# Designing a nanobody against HycI

The target is the hydrogenase maturation peptidase HycI from a Candidatus Bathyarchaeota archaeon.

Target sequence: MNWEDGDLRSALRSWLRGAERVVVAGIGSPLRRDDYIGVKIVKDLENLRALPRDRILLIECGTVPENFTKTIGNFKPTHILLIDAALLNLPPGSTRLIKPDEIGGIAVSTHTLPLNILCRYLTEVTNAKIALLGVQPKDISLGEGMSEELTKTAARLERLIMDILSML

Starting nanobody (both chains numbered sequentially): EVQLVESGGGLVQAGGSLRLSCAASGSTYPRVYMRWYRQAPGKQRELVASILLKINAHYVDSVKGRFTISRDNAENTLYLQMNSLKPEDTAVYYCWDLVLELGDRDYWGQGTQVTVSS

Co-folded model of the target and the binder:
């Protein structure tokens, strides 16, 4: 059960007000089940090839988003959307748009650098608005393959992101 | 207690070079995000350069190509190599550290004066 889709859609639209150049960065590990969801969403969006590449940059960061700061900075984004598994204390697949100052301790995938620190650095370099699209996982144990719940959530979020970003 | 102590400031003629150092102590957490700031008389304190981890460096436009930020984790030291100095670089330079403790607190050094004469 997610936060109602209307609420999430409204939050994304409000956050994207004034957006001209958007980075969508997927964070996660294919070796930790549902922790893969951020990378999976971005990979699927890349494969659809439907978003304007001159205004939208899609990045599969894996577990090392800090390695992509120059790529992100060179794109000169107005907005940076991070997608990652997050421990929300909600049913699996629940999704929230989370501001950088609320990120501490809830993101799952950042292994050497806390994600809130990365956000402070990216804000400094780009002056972009940054948000985390955090998805509650069911299972983040070692292993490949996402749960059925998170696979369905990924498909839903891909359609939502496509709908919203196609209107830029 | 986290302490940051800057050194290496001084008086130098335009075109000259200085290397600032900031000795950091007092935290058991990794130092992953550090900055240099400066404050000229009558102006607000401004960012000069920052470093994330060891190799992600960012500079304000006015110092790009002239200043280099670096660090040495073995010595717990942050550096600012300043080349081709201009009178406009005259300021007190401050070290800044973001300590990864509960609550993520930032800490400031006392500053070191850099004066660039024409």
């Amino acid at each position: 059960m997610n936060w109602e889709d209307g609420d999430l859609r409204s939050a994304l639209r409000s956050w994207l007000r004034g957006a001209e150049r958007v980075v969508v960065a997927g964070i996660g590990s294919p070796l930790r089940r549902d922790d893969y969801i951020g990378v999976k969403i971005v990979k699927d969006l890349e494969n659809l090839r439907a978003l304007p590449r001159d205004r939208i940059l899609l990045i599969e960061c894996g577990t090392v988003p800090e390695n992509f700061t120059k790529t992100i900075g060179n794109f000169k984004p107005t907005h940076i959307l991070l997608i990652d598994a997050a421990l929300l204390n909600l049913p699996p697949g629940s999704t929230r748009l989370i501001k950088p100052d609320e990120i501490g301790g809830i993101a799952v995938s950042t292994h050497t650098l806390p994600l809130n620190i990365l956000c402070r650095y990216l804000t400094e370099v780009t002056n972009a608005k940054i948000a985390l699209l955090g998805v509650q996982p069911k299972d983040i144990s070692l292993g490949e393959g996402m749960s059925e719940e998170l696979t369905k959530t990924a498909a839903r979020l891909e359609r939502l992101i496509m709908d919203i970003l196609s209107m830029l | 207690e986290v302490q940051l102590v800057e050194s290496g400031g001084g008086l130098v003629q335009a075109g000259g070079s200085l290397r600032l150092s900031c000795a950091a102590s007092g935290s058991t957490y990794p130092r992953v995000y550090m900055r240099w700031y400066r404050q000229a008389p009558g102006k607000q304190r401004e960012l000069v350069a920052s470093i994330l981890l060891k190799i992600n460096a960012h500079y304000v436009d006015s110092v790009k190509g002239r200043f280099t930020i670096s660090r040495d984790n073995a010595e717990n030291t942050l550096y600012l190599q300043m080349n081709s100095l201009k009178p406009e670089d005259t300021a007190v330079y401050y070290c800044w550290d973001l300590v990864l403790e509960l609550g993520d607190r930032d800490y400031w050094g006392q500053g070191t004066q850099v004066t660039v004469s024409s």

All structures and binding effects here are computed predictions, not measurements.

## CDR1 and CDR2 around target Y121

The first design combines Y33N in CDR1 with L53I and A57L in CDR2, and is far less likely to bind, by the model. In the parent, the best design so far, Y33 lies against target I117, R120 and Y121 and hydrogen-bonds to target E124. L53 meets target E66, and A57 grazes target Y121. The variant cannot be placed reliably. Losing the tyrosine ring is a plausible cause, but no mutation is isolated.

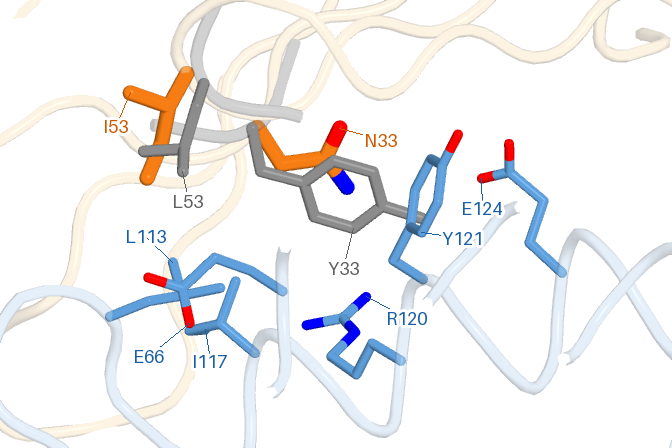
Y33N and L53I overlaid on the parent's pose near target E66, Y121 and E124, with old side chains gray, new ones orange and target residues blue. Only one of the repeated predictions is pictured each time, with dashes for its possible hydrogen bonds; the description keeps to bonds found in a majority of the models.

L52G, in CDR2, is predicted to bind much more weakly. The parent's leucine rests on target L113 and Y121, while the glycine version finds no convincing position. Glycine probably leaves this hydrophobic patch uncovered and may loosen the loop.

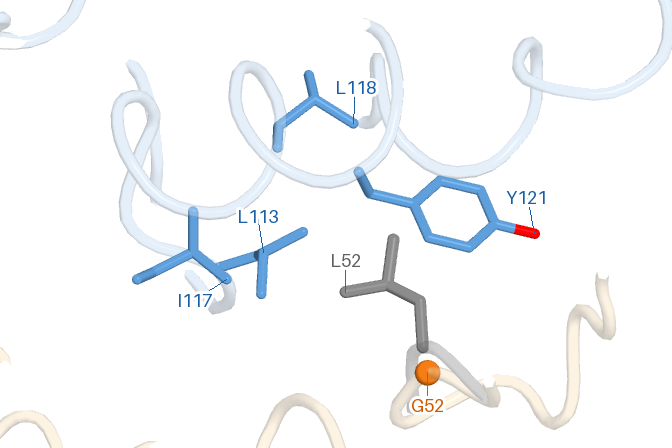
L52G overlaid on the parent's pose, with target L113, I117, L118 and Y121.

With Y33F, H58K and L100F together, binding becomes far less likely, by the model, and no dependable complex emerges. Phenylalanine keeps Y33's ring but cannot hydrogen-bond to target E124. Lysine replaces a CDR2 histidine that also bonds to E124 and touches target Y121 and V125. In CDR3, a bulkier ring replaces the leucine on target P114 and I117. Any of these could be responsible.

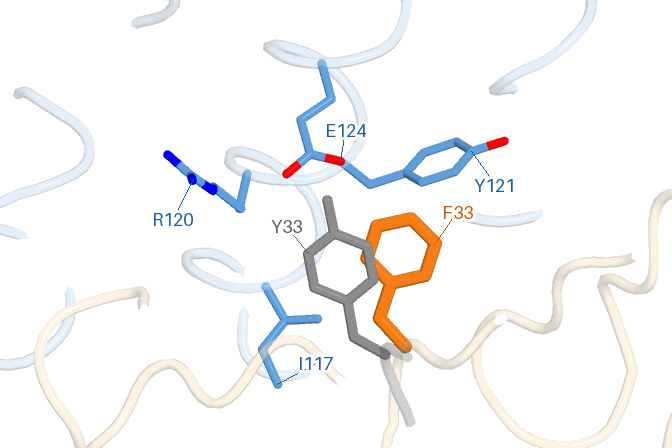
Y33F with target I117, R120, Y121 and E124.

A57T is predicted to bind more tightly. Where alanine only brushes target Y121, threonine makes a hydrogen bond to it involving the backbone, and the binder's L53 now reaches target L113. Threonine favors extended backbone shapes, so it may help seat CDR2. This design becomes the parent.

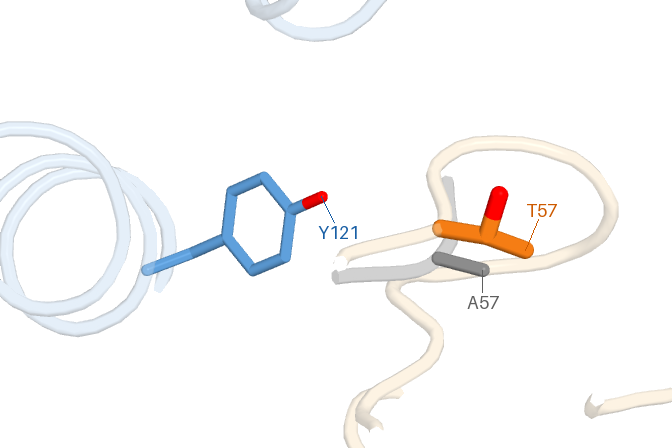
A57T beside target Y121.

## CDR3 and positions outside the contact surface

D104Q, in CDR3, leaves predicted binding about the same. Glutamine keeps aspartate's hydrogen bond to target N116 and adds contact with target I117, while the binder's W96 meets target R120. The extra contacts bring no clear benefit, and the parent stays.

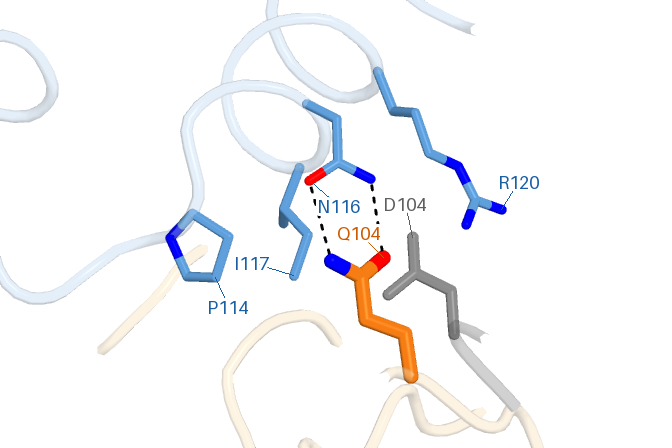
D104Q with target P114, N116, I117 and R120.

The CDR1 mutation M34Q is predicted to weaken binding. Neither side chain consistently touches the target, yet the binder's L53 leaves target L113, N56 loses its backbone hydrogen bond with target Y121, and D104 loses its bond to target N116. W96 does gain contact with target R120. Position 34 usually faces a nanobody's core, so a polar residue may unsettle the loops from beneath.

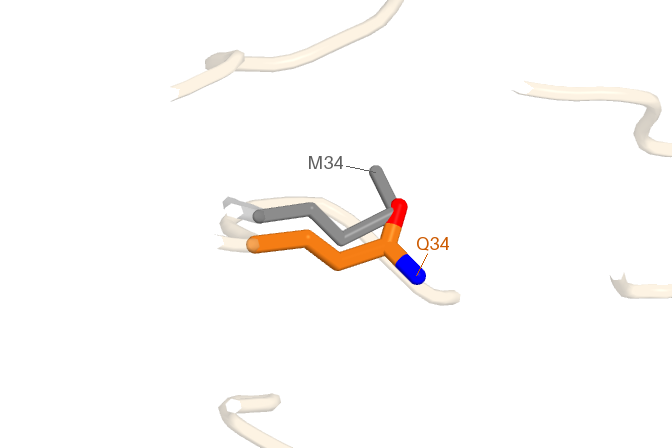
M34Q, with no target residue close enough to draw.

Combining L102N, D104Q and D106E in CDR3 makes binding more likely, by the model. Position 102 has no lasting target contact before or after. Q104 again bonds to target N116 and touches I117, and E106 preserves aspartate's salt bridge to target R120. Since D104Q alone changes little, the gain presumably needs at least one of the others, though the contacts do not say which. All three carry forward.

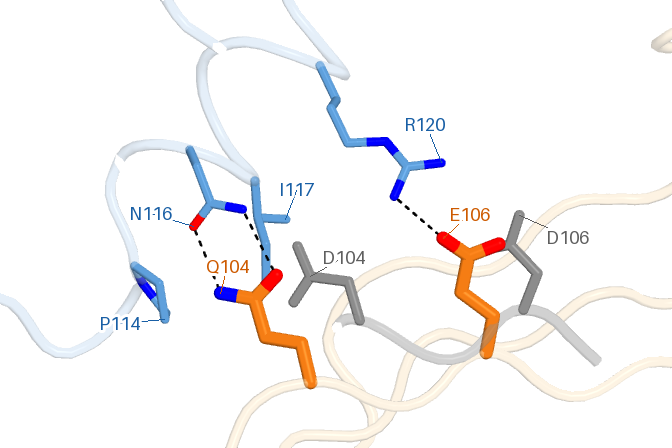
D104Q and D106E with target P114, N116, I117 and R120.

Next come Y29F in CDR1 and K54E and I55T in CDR2, which together are predicted to bind more tightly. None of the old residues holds a contact with the target, and among the new ones only T55 skims target K70. Replacing lysine with glutamate might suit that positive neighborhood, but the contacts leave the gain unexplained. This is the new parent.

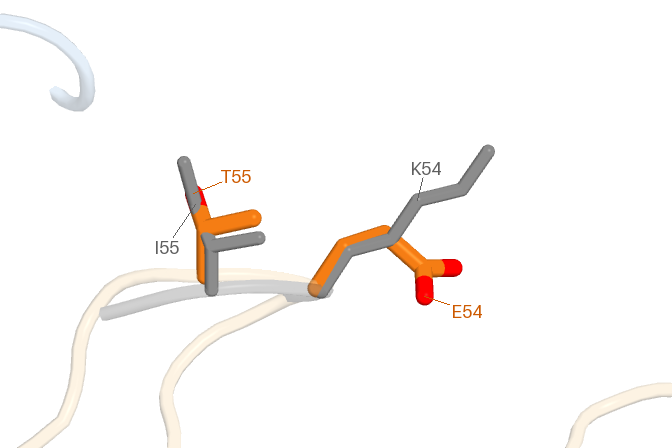
I55T and K54E, with no target residue close enough to draw.

## The loops around target I117

A design with Y33L, L53G and H58Y is much less likely to bind, by the model, and has no trustworthy placement. Leucine cannot supply Y33's hydrogen bond to target E124, glycine removes the side chain lying on target E66 and L113, and tyrosine may be too large for H58's spot beside target V125. Their effects cannot be separated.

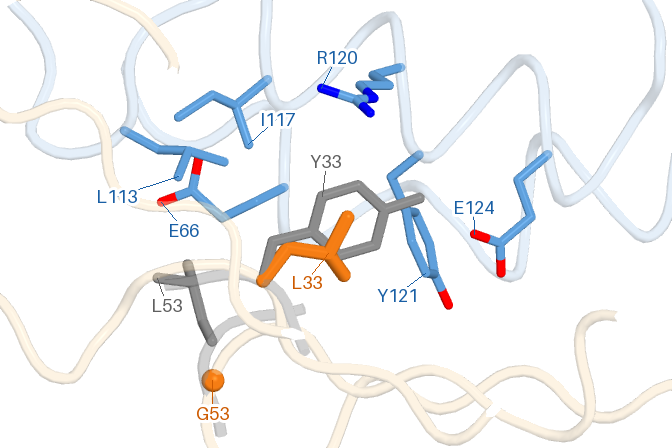
Y33L and L53G overlaid on the parent's pose near target E66, L113, Y121 and E124.

Predicted binding is far weaker with L98R alone. This CDR3 leucine sits against target I117, and with arginine the complex is no longer modelled with confidence. A positive charge probably fits poorly on a hydrophobic residue so near target R120.

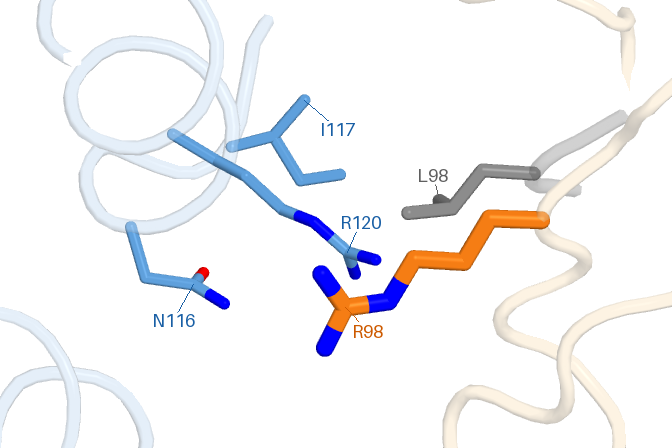
L98R overlaid on the parent's pose, with target N116, I117 and R120.

F29Y, M34K and N102G together lower the likelihood of binding, by the model. None of these positions keeps hold of the target in either design, so the contacts offer no explanation. M34K echoes M34Q by putting a polar group in a likely core position, though the other mutations may contribute.

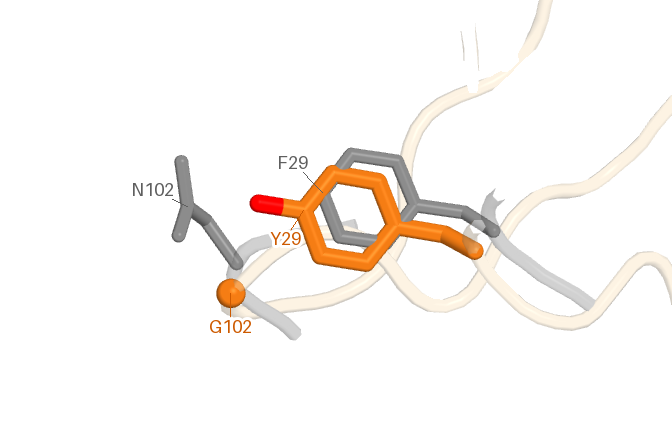
F29Y and N102G, with no target residue close enough to draw.

The combination of Y33K, T57D and L98I is predicted to bind much more weakly, and its placement is uncertain. Lysine trades Y33's ring for a positive charge near target R120. Aspartate replaces the threonine bonded through the backbone to target Y121, and isoleucine reshapes the contact with target I117. No single mutation can be blamed.

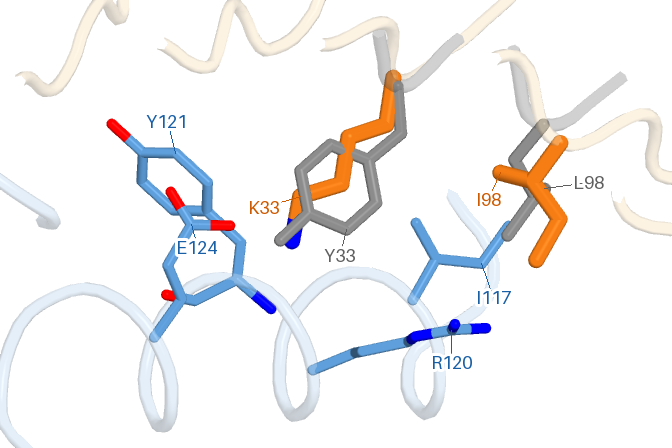
Y33K and L98I overlaid on the parent's pose, with target I117, R120, Y121 and E124.

## CDR2 at target E124 and E66

S50R makes binding far less likely, by the model. Serine hydrogen-bonds to target E124, whereas arginine forms a salt bridge with it and touches target Y121 and V125. The binder's Y33 also presses on target E124, and L100 on target I117. However, Y33 leaves target R120, framework L47 leaves target E124, and T57 loses its bond to target Y121. The long side chain seems to crowd its neighbors, costing more than the salt bridge returns.

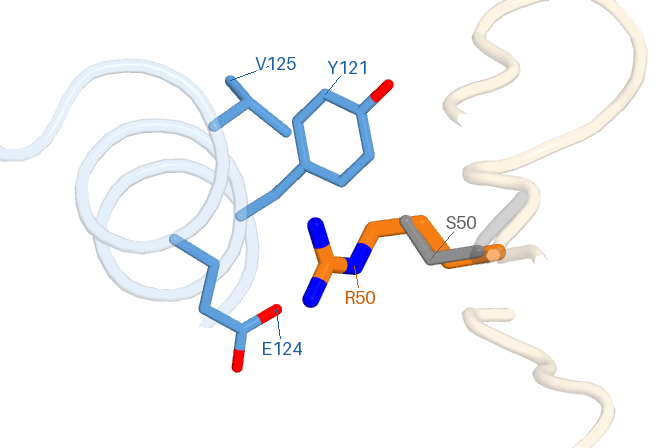
S50R with target Y121, E124 and V125.

Y33N, S50G and L98R together are predicted to bind far more weakly, with no credible complex. The first two remove the tyrosine and serine hydroxyls that bond to target E124, while the third puts a charge by target I117. L98R is very damaging alone, so this says little about the others.

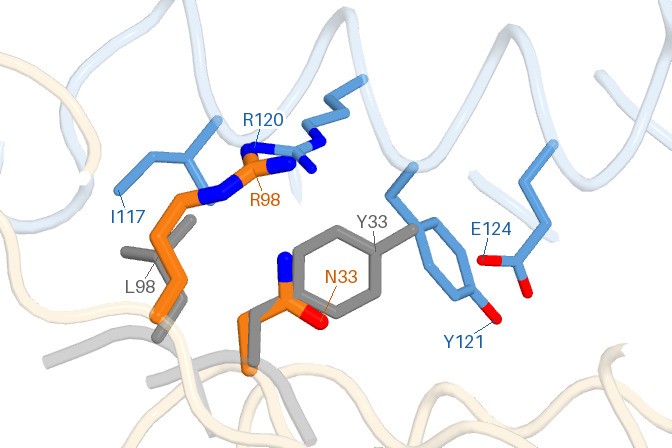
Y33N and L98R overlaid on the parent's pose, with target I117, R120, Y121 and E124.

With L53H, the design is much less likely to bind, by the model. Leucine touches both target E66 and L113, but histidine keeps only E66, although the binder's L100 gains target I117. A polar ring may cover L113 poorly. Still, the starting design also lacks that contact, so its loss may not explain the whole drop.

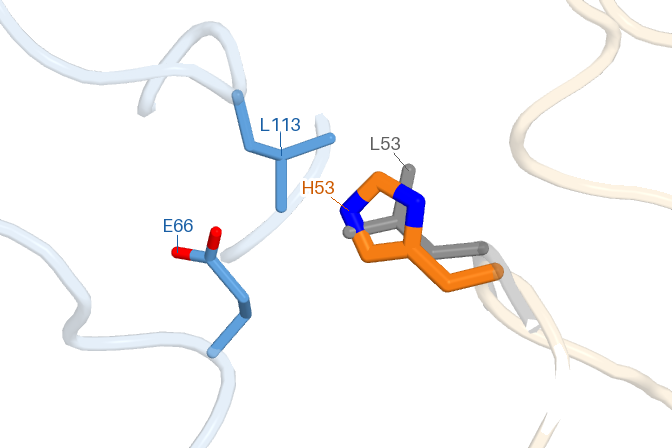
L53H with target E66 and L113.

## The whole interface

The best design carries Y29F, K54E, I55T, A57T, L102N, D104Q and D106E. It has a confidently modelled interface and is predicted to bind much more tightly than the start.

Final nanobody: EVQLVESGGGLVQAGGSLRLSCAASGSTFPRVYMRWYRQAPGKQRELVASILLETNTHYVDSVKGRFTISRDNAENTLYLQMNSLKPEDTAVYYCWDLVLENGQREYWGQGTQVTVSS

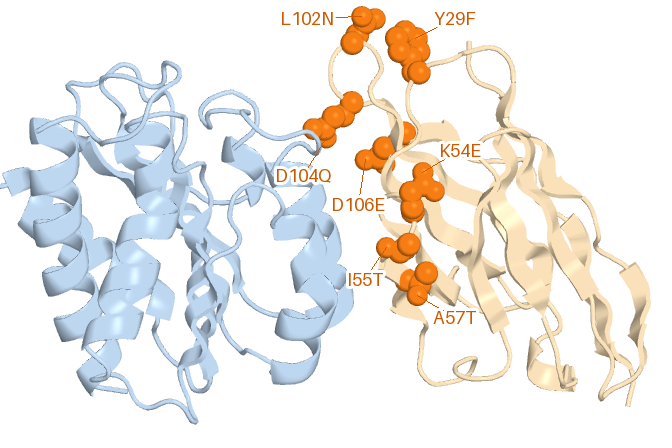
The final complex, with the target pale blue, the binder pale orange and side chains that differ from the start as orange spheres.

## What HycI wants from a binder

The predictions favor hydrophobic cover for target L113, P114, I117 and Y121, supplied by the binder's V32, L52, L53, L98 and L100. Single mutations support keeping leucine at 52, 53 and 98. Y33 bridges this patch and target E124. Every design replacing it fares far worse, though always with other mutations present.

Target E124 pairs with the binder's R35, H58 and a small S50. Along CDR2, N56 bonds to target E66, T69 and Y121, and threonine is favored over alanine at 57. In CDR3, the favored design puts an acid at 106 opposite target R120, while aspartate or glutamine at 104 serves target N116.

The predictions argue against glycine at 52, histidine at 53, arginine at 50 or 98, and polar replacements for M34, even when a mutation adds an attractive contact.